User: What chemistry suits a site that mixes acidic side chains, lysines and hydrophobic patches? The target is a bacterial putative gamma-glutamylcyclotransferase, and the binder is an antibody Fv.

Target: MELLFVYGTLREPAIQKKIFGRIIPGSPGVLHGYKISSKEFTDGIYPVIFPQEMDIVKGMVLEVTSSELSNCDEYEGDGYTRFKVTLESGKTAWVYTDVAFG

Starting design: VH: QVQLVQSGAELKKPGASVKLSCKASGYTLRRNGFSWVKQATGQGLEWIGEIIPFAGRIYYNEKFKGRATLTADKSTSTAYMELRSLRSEDSAVYFCARQGQYFALGIWGTGTTVTVSS VL: DIQMTQSPSSLSASVGDRVTITCKASDHIYKFLAWYQQKPGQAPRLLISGASILFTGVPSRFSGSGTGKDYTLTISSLQPEDFATYYCQQGYSDTSTFGGGTKVEIK

Co-folded model of the target and the binder:
């Protein structure tokens, strides 16, 4: 099982059902040192995070399988990449952001 | 510069089948599913179904379930829709579209005209 | 299936008018609501996703709002190029549905 910190559409039960085949009752999470913003992509405007020492991002922590994490990679597409972060709780989780920051 | 290239117009008789293709080309930020949408002349949009190849999921409008079959070739980024037992009311333009955020349809093909006439 | 009731079915307006189109869902769709523009002979064009998120390249005179079952598309100052038919779509349930459409004609 992997931990995934989500701050965008992967929090939505309808998205989770289509991507994972199940709804994952995540827990609250906080990521320090990042700021949430928006970036224009060719298919829409999506949330991204970027380093900002004085800011935080609030989101959800999902416990996902390796297979489910692979589905997230496909869902997020080529414009996003994932990397590991330490959350306020002390837990290590994956997070997606703009490929330029990953 | 993402494009959906749809197969050419089809003229069919009642009772026949048709298989339409939709190839995604160019750069894409998301590897989401394909949706198929019907529009008869002078009519609104009717959702047929969607396929999410990487998740192995296919969803159908109940009206088309049993007659429509959605498939995809992930290696060529091509989606297919087969519609069997054609009727005159199946005459329409058939669009494919790529899903984006909130499963909204951000990129559309130009449509394939299917004419079913006796 | 979640039914989408779109109103009005048609309207006429002058350049510069504020135009409002509504969609009502038969059940909660939690902002999984998109708005499309379609001109004769063309494929639909996405305007708004997630009830209020403007799609890339769409003019800022278009805006969306709503929650629960009730959603609104607004054109703040109608332009001649806005003559088209507009559709809403819910993407919440396993079976997506479109509204019946609203034809906007420029006087």
């Amino acid at each position: 099982m992997e931990l995934l910190f989500v701050y965008g559409t992967l929090r939505e039960p309808a998205i989770q059902k289509k991507i994972f085949g199940r709804i994952i009752p995540g827990s609250p999470g906080v990521l320090h040192g990042y700021k949430i913003s928006s970036k224009e992509f060719t298919d829409g405007i999506y949330p991204v995070i970027f380093p900002q020492e004085m800011d935080i991002v609030k989101g959800m922590v999902l416990e996902v399988t390796s297979s489910e994490l692979s589905n997230c990679d496909e869902y997020e597409g080529d414009g996003y990449t994932r990397f590991k972060v330490t959350l306020e709780s002390g837990k290590t989780a994956w997070v997606y952001t703009d490929v330029a920051f990953g | 510069q993402v494009q959906l290239v749809q197969s050419g117009a089809e003229l069919k008789k009642p009772g026949a089948s048709v298989k339409l293709s939709c190839k995604a080309s160019g750069y894409t930020l998301r590897r989401n599913g394909f949706s198929w949408v019907k529009q008869a002349t002078g009519q609104g949009l009717e959702w047929i179904g969607e396929i999410i190849p990487f998740a192995g999921r296919i969803y159908y409008n109940e009206k088309f379930k049993g007659r429509a079959t959605l498939t995809a070739d992930k290696s060529t980024s091509t989606a297919y829709m087969e519609l069997r037992s054609l009727r005159s009311e199946d005459s329409a333009v058939y669009f494919c579209a790529r899903q984006g955020q909130y499963f909204a349809l951000g990129i559309w093909g130009t449509g394939t005209t299917v004419t079913v006439s006796s | 299936d979640i039914q989408m009731t779109q109103s009005p079915s048609s309207l006429s307006a002058s350049v510069g008018d504020r135009v409002t189109i509504t969609c009502k869902a038969s059940d909660h769709i939690y902002k999984f609501l998109a708005w499309y523009q379609q001109k004769p002979g063309q494929a639909p064009r996405l305007l708004i996703s997630g009830a209020s998120i403007l799609f890339t390249g769409v003019p800022s005179r278009f805006s969306g709002s709503g929650t629960g079952k009730d959603y609104t598309l607004t054109i703040s100052s109608l332009q001649p190029e806005d003559f088209a038919t507009y559709y809403c779509q819910q993407g919440y349930s396993d079976t997506s549905t479109f509204g019946g459409g609203t034809k906007v004609e420029i006087k």

Reply: A binder must pair with both kinds of charge while covering the nonpolar surface. All structures and outcomes here are computed, and none is confirmed by experiment. H: and L: mark the binder's heavy and light chains, each numbered sequentially; target residues have no prefix. Each step starts from the incumbent, the best design so far.

User: What comes of H:glutamine 101 to tyrosine with L:tyrosine 30 to aspartate?

Reply: H:Gln101 rests against Tyr46 and hydrogen-bonds to it through its own backbone; L:Tyr30 has no lasting contact. The pair is predicted to boost binding and becomes the incumbent. H:Tyr101 meets Thr9, Tyr46 and Pro47, so broader packing probably helps, though neither change is isolated.

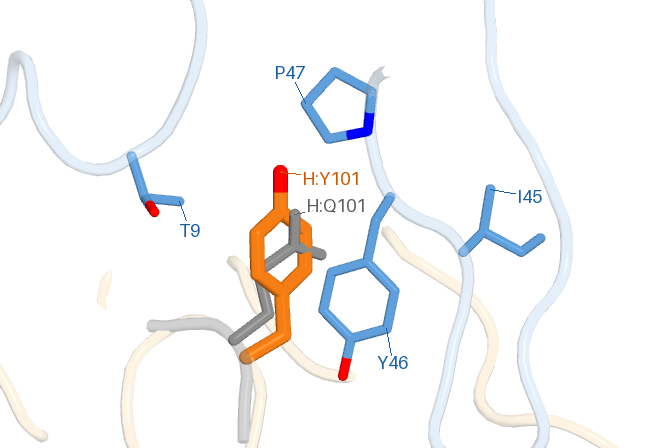
H:glutamine 101 to tyrosine, with the old side chain gray, the new orange, and target Thr9, Tyr46 and Pro47 blue. The close-ups each come from a single predicted structure, whose polar contacts are dashed; the text counts only contacts that most of the models share.

User: And H:tyrosine 27 to glutamate with H:alanine 55 to glutamine?

Reply: H:Tyr27 grazes Asp78, and H:Ala55 sits against Ile19. The variant comes out far behind in the prediction, with no reliable placement. Repulsion from Asp78 or crowding at Ile19 could contribute.

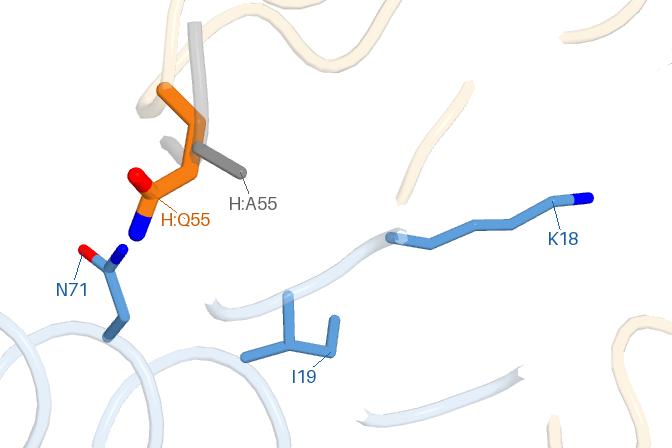
H:alanine 55 to glutamine near Lys18, Ile19 and Asn71, overlaid on the earlier pose.

User: What about H:arginine 57 to methionine with H:tyrosine 59 to aspartate?

Reply: Both old residues touch Lys18; the arginine also meets Gly21 and hydrogen-bonds to the Lys18 and Phe20 backbones. Predicted binding is about level, so the incumbent stays. Only methionine's contact with Lys18 remains, suggesting those bonds are replaceable.

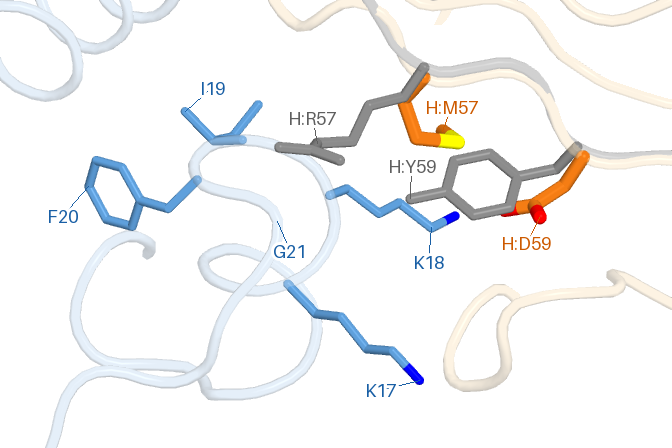
H:arginine 57 to methionine and H:tyrosine 59 to aspartate near Lys18 and Phe20.

User: H:arginine 30 to tyrosine with H:phenylalanine 103 to proline?

Reply: H:Arg30 touches Tyr46, bonds to the Tyr75 backbone and forms a salt bridge with Glu76. H:Phe103 covers Ile15 and Lys18. This step is predicted to weaken binding greatly, and its pose is uncertain. Lost charge pairing or a proline-distorted loop may be responsible.

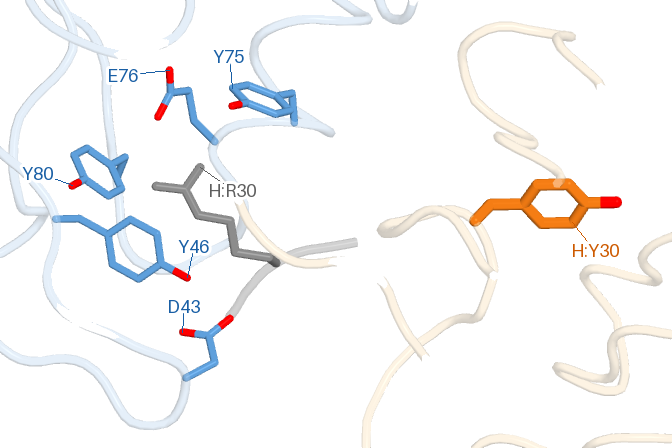
H:arginine 30 to tyrosine near Tyr46, Tyr75 and Glu76, overlaid on the earlier pose.

User: How do H:tyrosine 27 to glycine and L:tyrosine 92 to aspartate fare?

Reply: The first ring skims Asp78, and the second lies on Ala14. The changes are predicted to diminish binding. No dependable structure emerges, but aspartate seems a poor partner for alanine's methyl group.

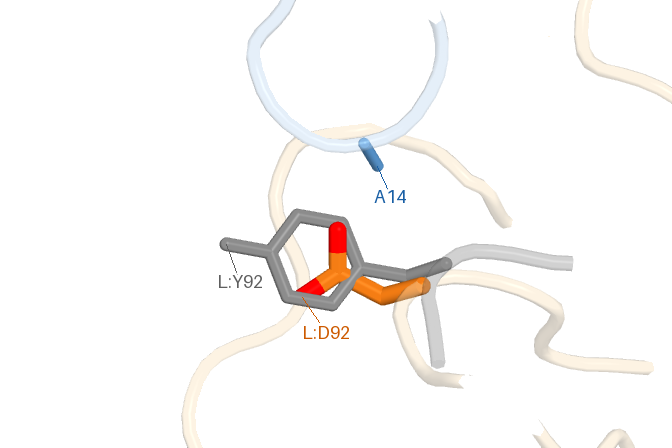
L:tyrosine 92 to aspartate beside Ala14.

User: H:arginine 30 to serine with H:arginine 31 to lysine?

Reply: These CDR-H1 arginines pair with Glu76 and Asp78, respectively. Replacing them is predicted to impair binding severely, leaving the geometry unresolved. Lysine keeps one charge, which apparently cannot stand in for two guanidinium groups.

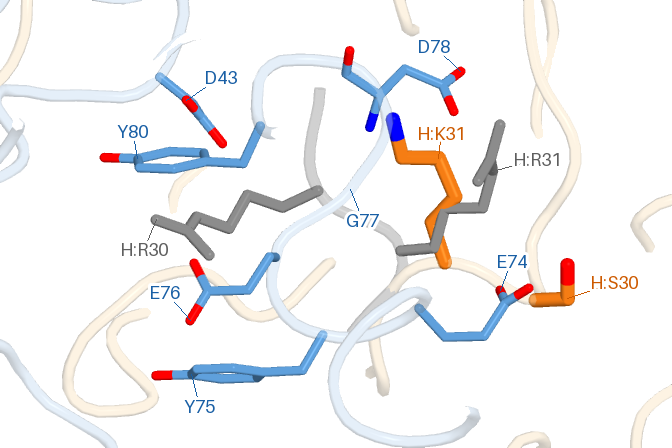
H:arginine 30 to serine and H:arginine 31 to lysine near Glu76 and Asp78, overlaid on the earlier pose.

User: And H:isoleucine 52 to leucine with L:threonine 56 to arginine?

Reply: H:Ile52 leans on Lys18, while L:Thr56 hydrogen-bonds to Glu40. The prediction puts this variant far behind, without a trustworthy pose. Arginine might seem suited to Glu40, and the contacts leave the loss unexplained.

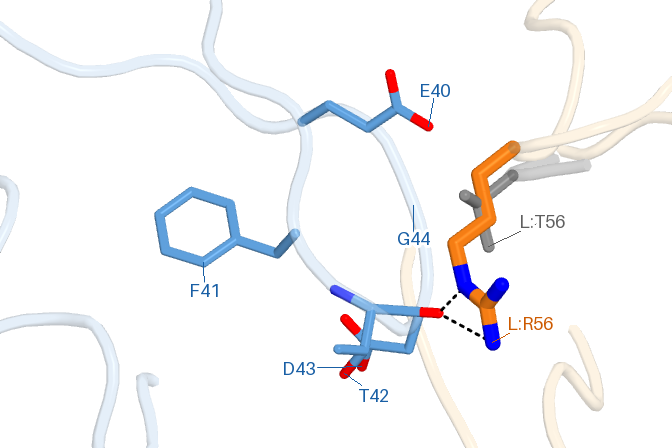
L:threonine 56 to arginine near Glu40 and Asp43.

User: What follows from H:tyrosine 27 to tryptophan, H:arginine 30 to proline and L:aspartate 94 to histidine?

Reply: H:Tyr27 brushes Asp78, H:Arg30 pairs with Glu76, and L:Asp94 pairs with Lys17. The step is predicted to weaken binding sharply. Its contacts are uncertain, but giving up both salt bridges is a plausible cause.

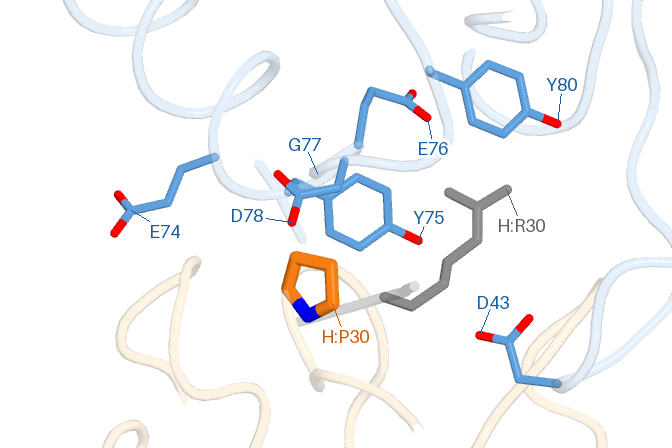
H:arginine 30 to proline near Tyr75 and Glu76.

User: H:tyrosine 101 to serine with L:threonine 56 to aspartate?

Reply: The tyrosine spans Thr9, Tyr46 and Pro47, and the threonine bonds to Glu40. The pair is predicted to impair binding. Serine reaches only Tyr46, while aspartate puts negative charge beside Glu40, so both reduced packing and repulsion may matter.

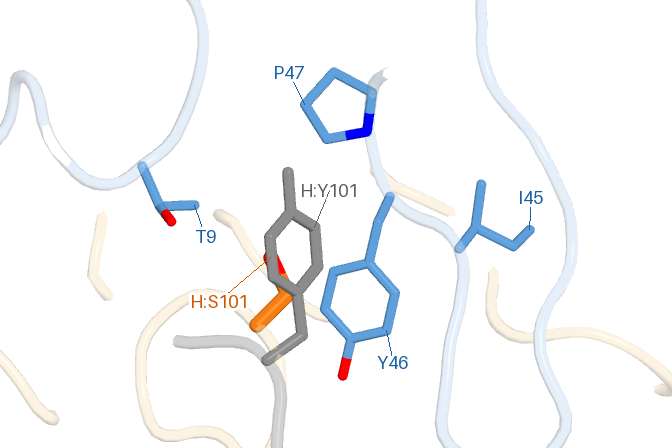
H:tyrosine 101 to serine near Thr9, Tyr46 and Pro47.

User: What about H:glycine 106 to alanine with L:phenylalanine 32 to methionine?

Reply: H:Gly106 has no stable contact; L:Phe32 covers Glu12, Ala14 and Ile15. This comes out ahead in the prediction and is kept. Methionine retains Ala14 and Ile15, and H:Phe103 now also reaches Ile19 and Tyr75. Alanine still lacks a regular partner but may steady CDR-H3.

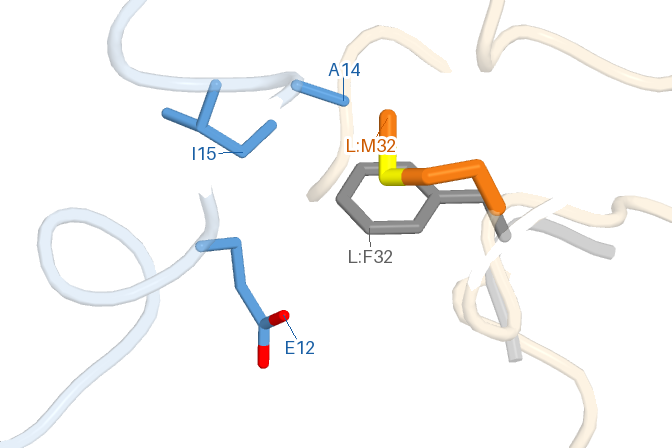
L:phenylalanine 32 to methionine near Glu12, Ala14 and Ile15.

User: H:arginine 30 to serine with H:asparagine 32 to serine?

Reply: Here H:Arg30 hydrogen-bonds to Tyr46 and the Tyr75 backbone, and H:Asn32 touches Tyr75. The changes are predicted to diminish binding. H:Ser30 makes only glancing contacts, H:Ser32 none that last, and H:Leu29 and H:Arg31 lose their bonds to Asp78. Short side chains probably anchor this loop poorly.

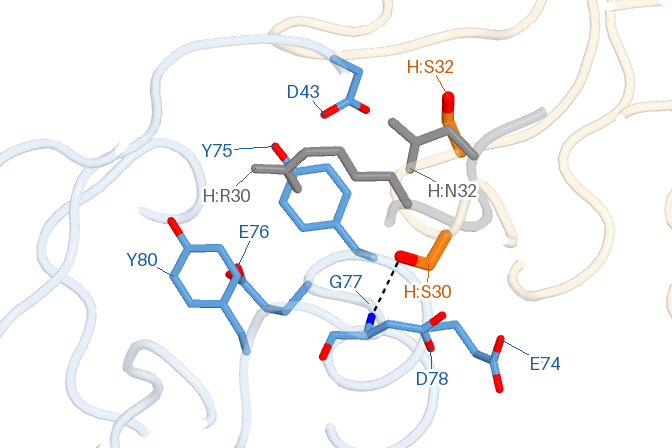
H:arginine 30 to serine and H:asparagine 32 to serine near Tyr75 and Asp78.

User: And H:tyrosine 27 to arginine with H:alanine 55 to serine?

Reply: H:Tyr27 now rests on Asp78, and H:Ala55 lightly meets Lys18, Ile19 and Asn71. The variant falls far behind in the prediction. Arginine only grazes Asp78, and serine disengages. H:Ile52 loses Lys18 and H:Phe54 loses Tyr75, which suggests disturbed CDR-H2 packing that new bonds elsewhere cannot offset.

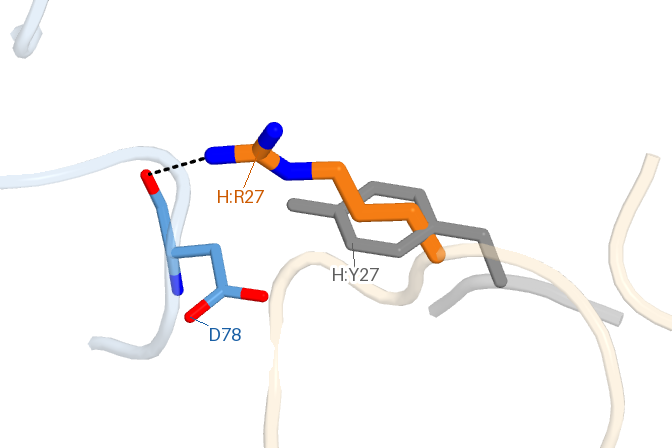
H:tyrosine 27 to arginine beside Asp78.

User: How about H:tyrosine 102 to methionine with H:phenylalanine 103 to leucine?

Reply: H:Tyr102 touches Thr9 and Ile15; H:Phe103 touches Ile15, Lys18, Ile19 and Tyr75. The pair is predicted to strengthen binding and carries forward. Methionine meets Glu12, and leucine keeps Ile15 and Lys18. Asp43 gains a salt bridge from H:Arg30 and a hydrogen bond from H:Asn32, so the slimmer side chains may let neighboring loops settle differently.

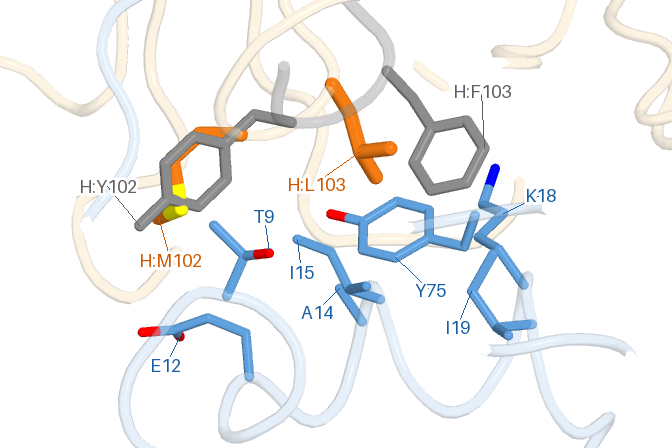
H:tyrosine 102 to methionine and H:phenylalanine 103 to leucine near Glu12, Ile15 and Lys18.

User: H:arginine 31 to glutamate with H:phenylalanine 54 to glutamine?

Reply: H:Arg31 bridges Glu74 and Asp78, while H:Phe54 nestles among Ile19, Asn71, Glu74 and Tyr75. This is predicted to impair binding greatly, with no credible placement. Reversing a charge beside acids and removing a well-packed ring could each be costly.

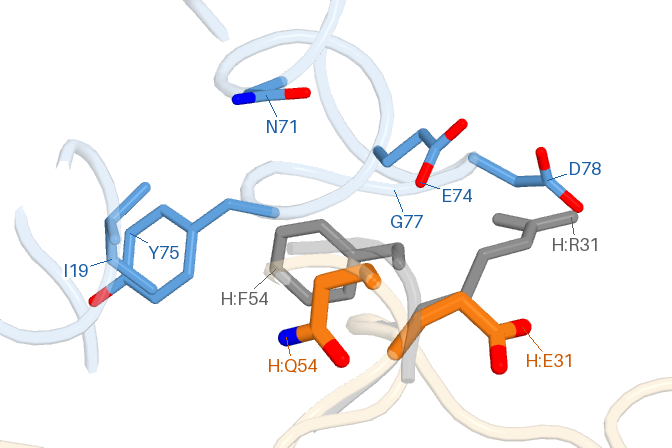
H:arginine 31 to glutamate and H:phenylalanine 54 to glutamine near Ile19, Glu74 and Asp78.

User: What of H:leucine 29 to tyrosine, L:methionine 32 to phenylalanine and L:glycine 91 to proline?

Reply: H:Leu29 contacts Phe41, Asp78 and Gly79, sharing a backbone bond with Asp78. L:Met32 covers Ala14 and Ile15, and L:Gly91 skims Ala14. Together the changes are predicted to improve binding, giving a new incumbent. The restored phenylalanine regains Glu12, and L:Tyr92 returns to Ala14. H:Tyr29 and L:Pro91 scarcely touch the target, so light-chain packing may explain the gain, though no change is isolated.

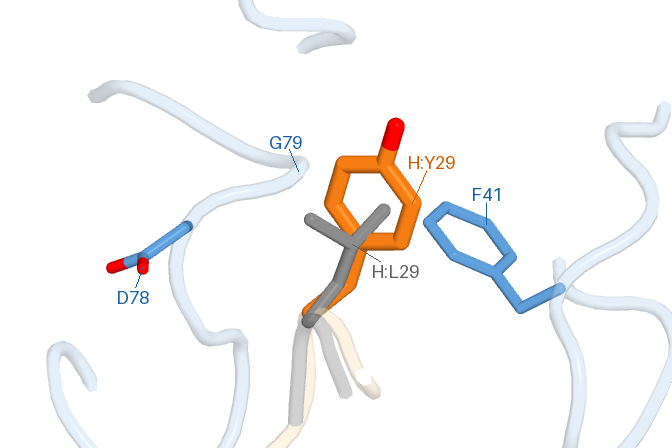
H:leucine 29 to tyrosine near Phe41, Asp78 and Gly79.

User: H:tyrosine 101 to arginine, H:leucine 103 to glutamate and L:proline 91 to aspartate?

Reply: H:Tyr101 lies against Thr9 and Tyr46, H:Leu103 against Ile15 and Lys18, and L:Pro91 just reaches Lys18. The variant comes out far behind in the prediction, and its pose is unreliable. Charges probably fit this partly nonpolar surface badly, despite the nearby lysine.

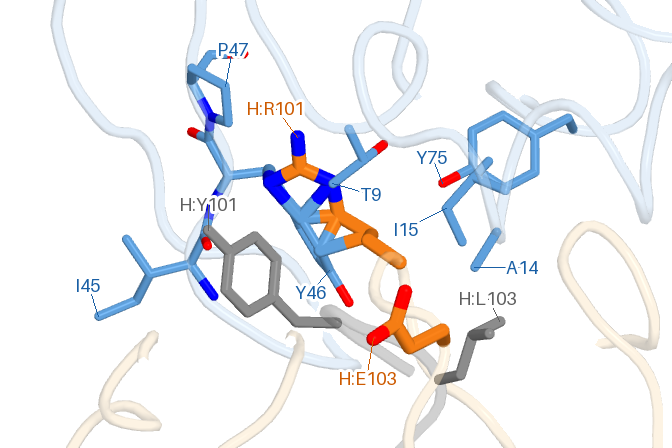
H:tyrosine 101 to arginine and H:leucine 103 to glutamate near Thr9, Ile15 and Tyr46.

User: And H:alanine 106 to proline with L:threonine 56 to serine?

Reply: H:Ala106 now touches Asp43, and L:Thr56 both packs against and bonds to Glu40. Predicted binding is essentially unchanged, so the incumbent stands. Proline keeps Asp43 and serine keeps the hydrogen bond, suggesting that a small hydroxyl side chain suffices.

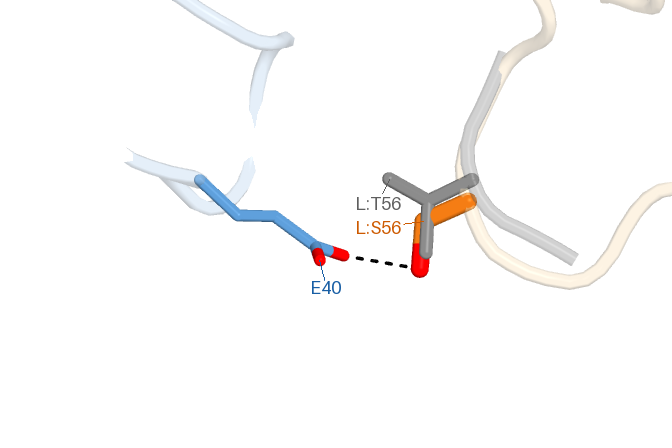
L:threonine 56 to serine beside Glu40.

User: Which design is best overall?

Reply: The incumbent, which is predicted to bind far better than the start. It carries H:Tyr29, H:Tyr101, H:Met102, H:Leu103, H:Ala106, L:Asp30 and L:Pro91.

Final design: VH: QVQLVQSGAELKKPGASVKLSCKASGYTYRRNGFSWVKQATGQGLEWIGEIIPFAGRIYYNEKFKGRATLTADKSTSTAYMELRSLRSEDSAVYFCARQGYMLALAIWGTGTTVTVSS VL: DIQMTQSPSSLSASVGDRVTITCKASDHIDKFLAWYQQKPGQAPRLLISGASILFTGVPSRFSGSGTGKDYTLTISSLQPEDFATYYCQQPYSDTSTFGGGTKVEIK

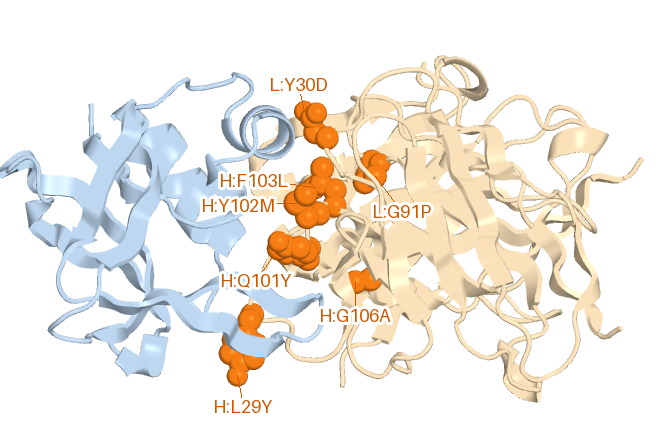
The final complex, with the target pale blue, the binder pale orange and side chains differing from the start as orange spheres.

User: What does this target want from a binder?

Reply: The predictions favor arginines at H:30 and H:31 facing Glu74, Glu76 and Asp78, with H:Glu50 and L:Asp94 answering Lys18 and Lys17. They favor uncharged packing elsewhere: H:Tyr101 on Thr9 and Tyr46, H:Phe54 on Ile19 and Tyr75, and hydrophobic side chains at H:103, L:32 and L:92 around Ala14 and Ile15. A small hydroxyl residue at L:56 suits Glu40, while H:57 and H:59 appear tolerant.

They disfavor removing the CDR-H1 arginines, placing acids beside acids, and charging the packing positions. Every variant replacing H:Tyr27 also falls behind. Because the changes come in groups, these single-position preferences remain inferences.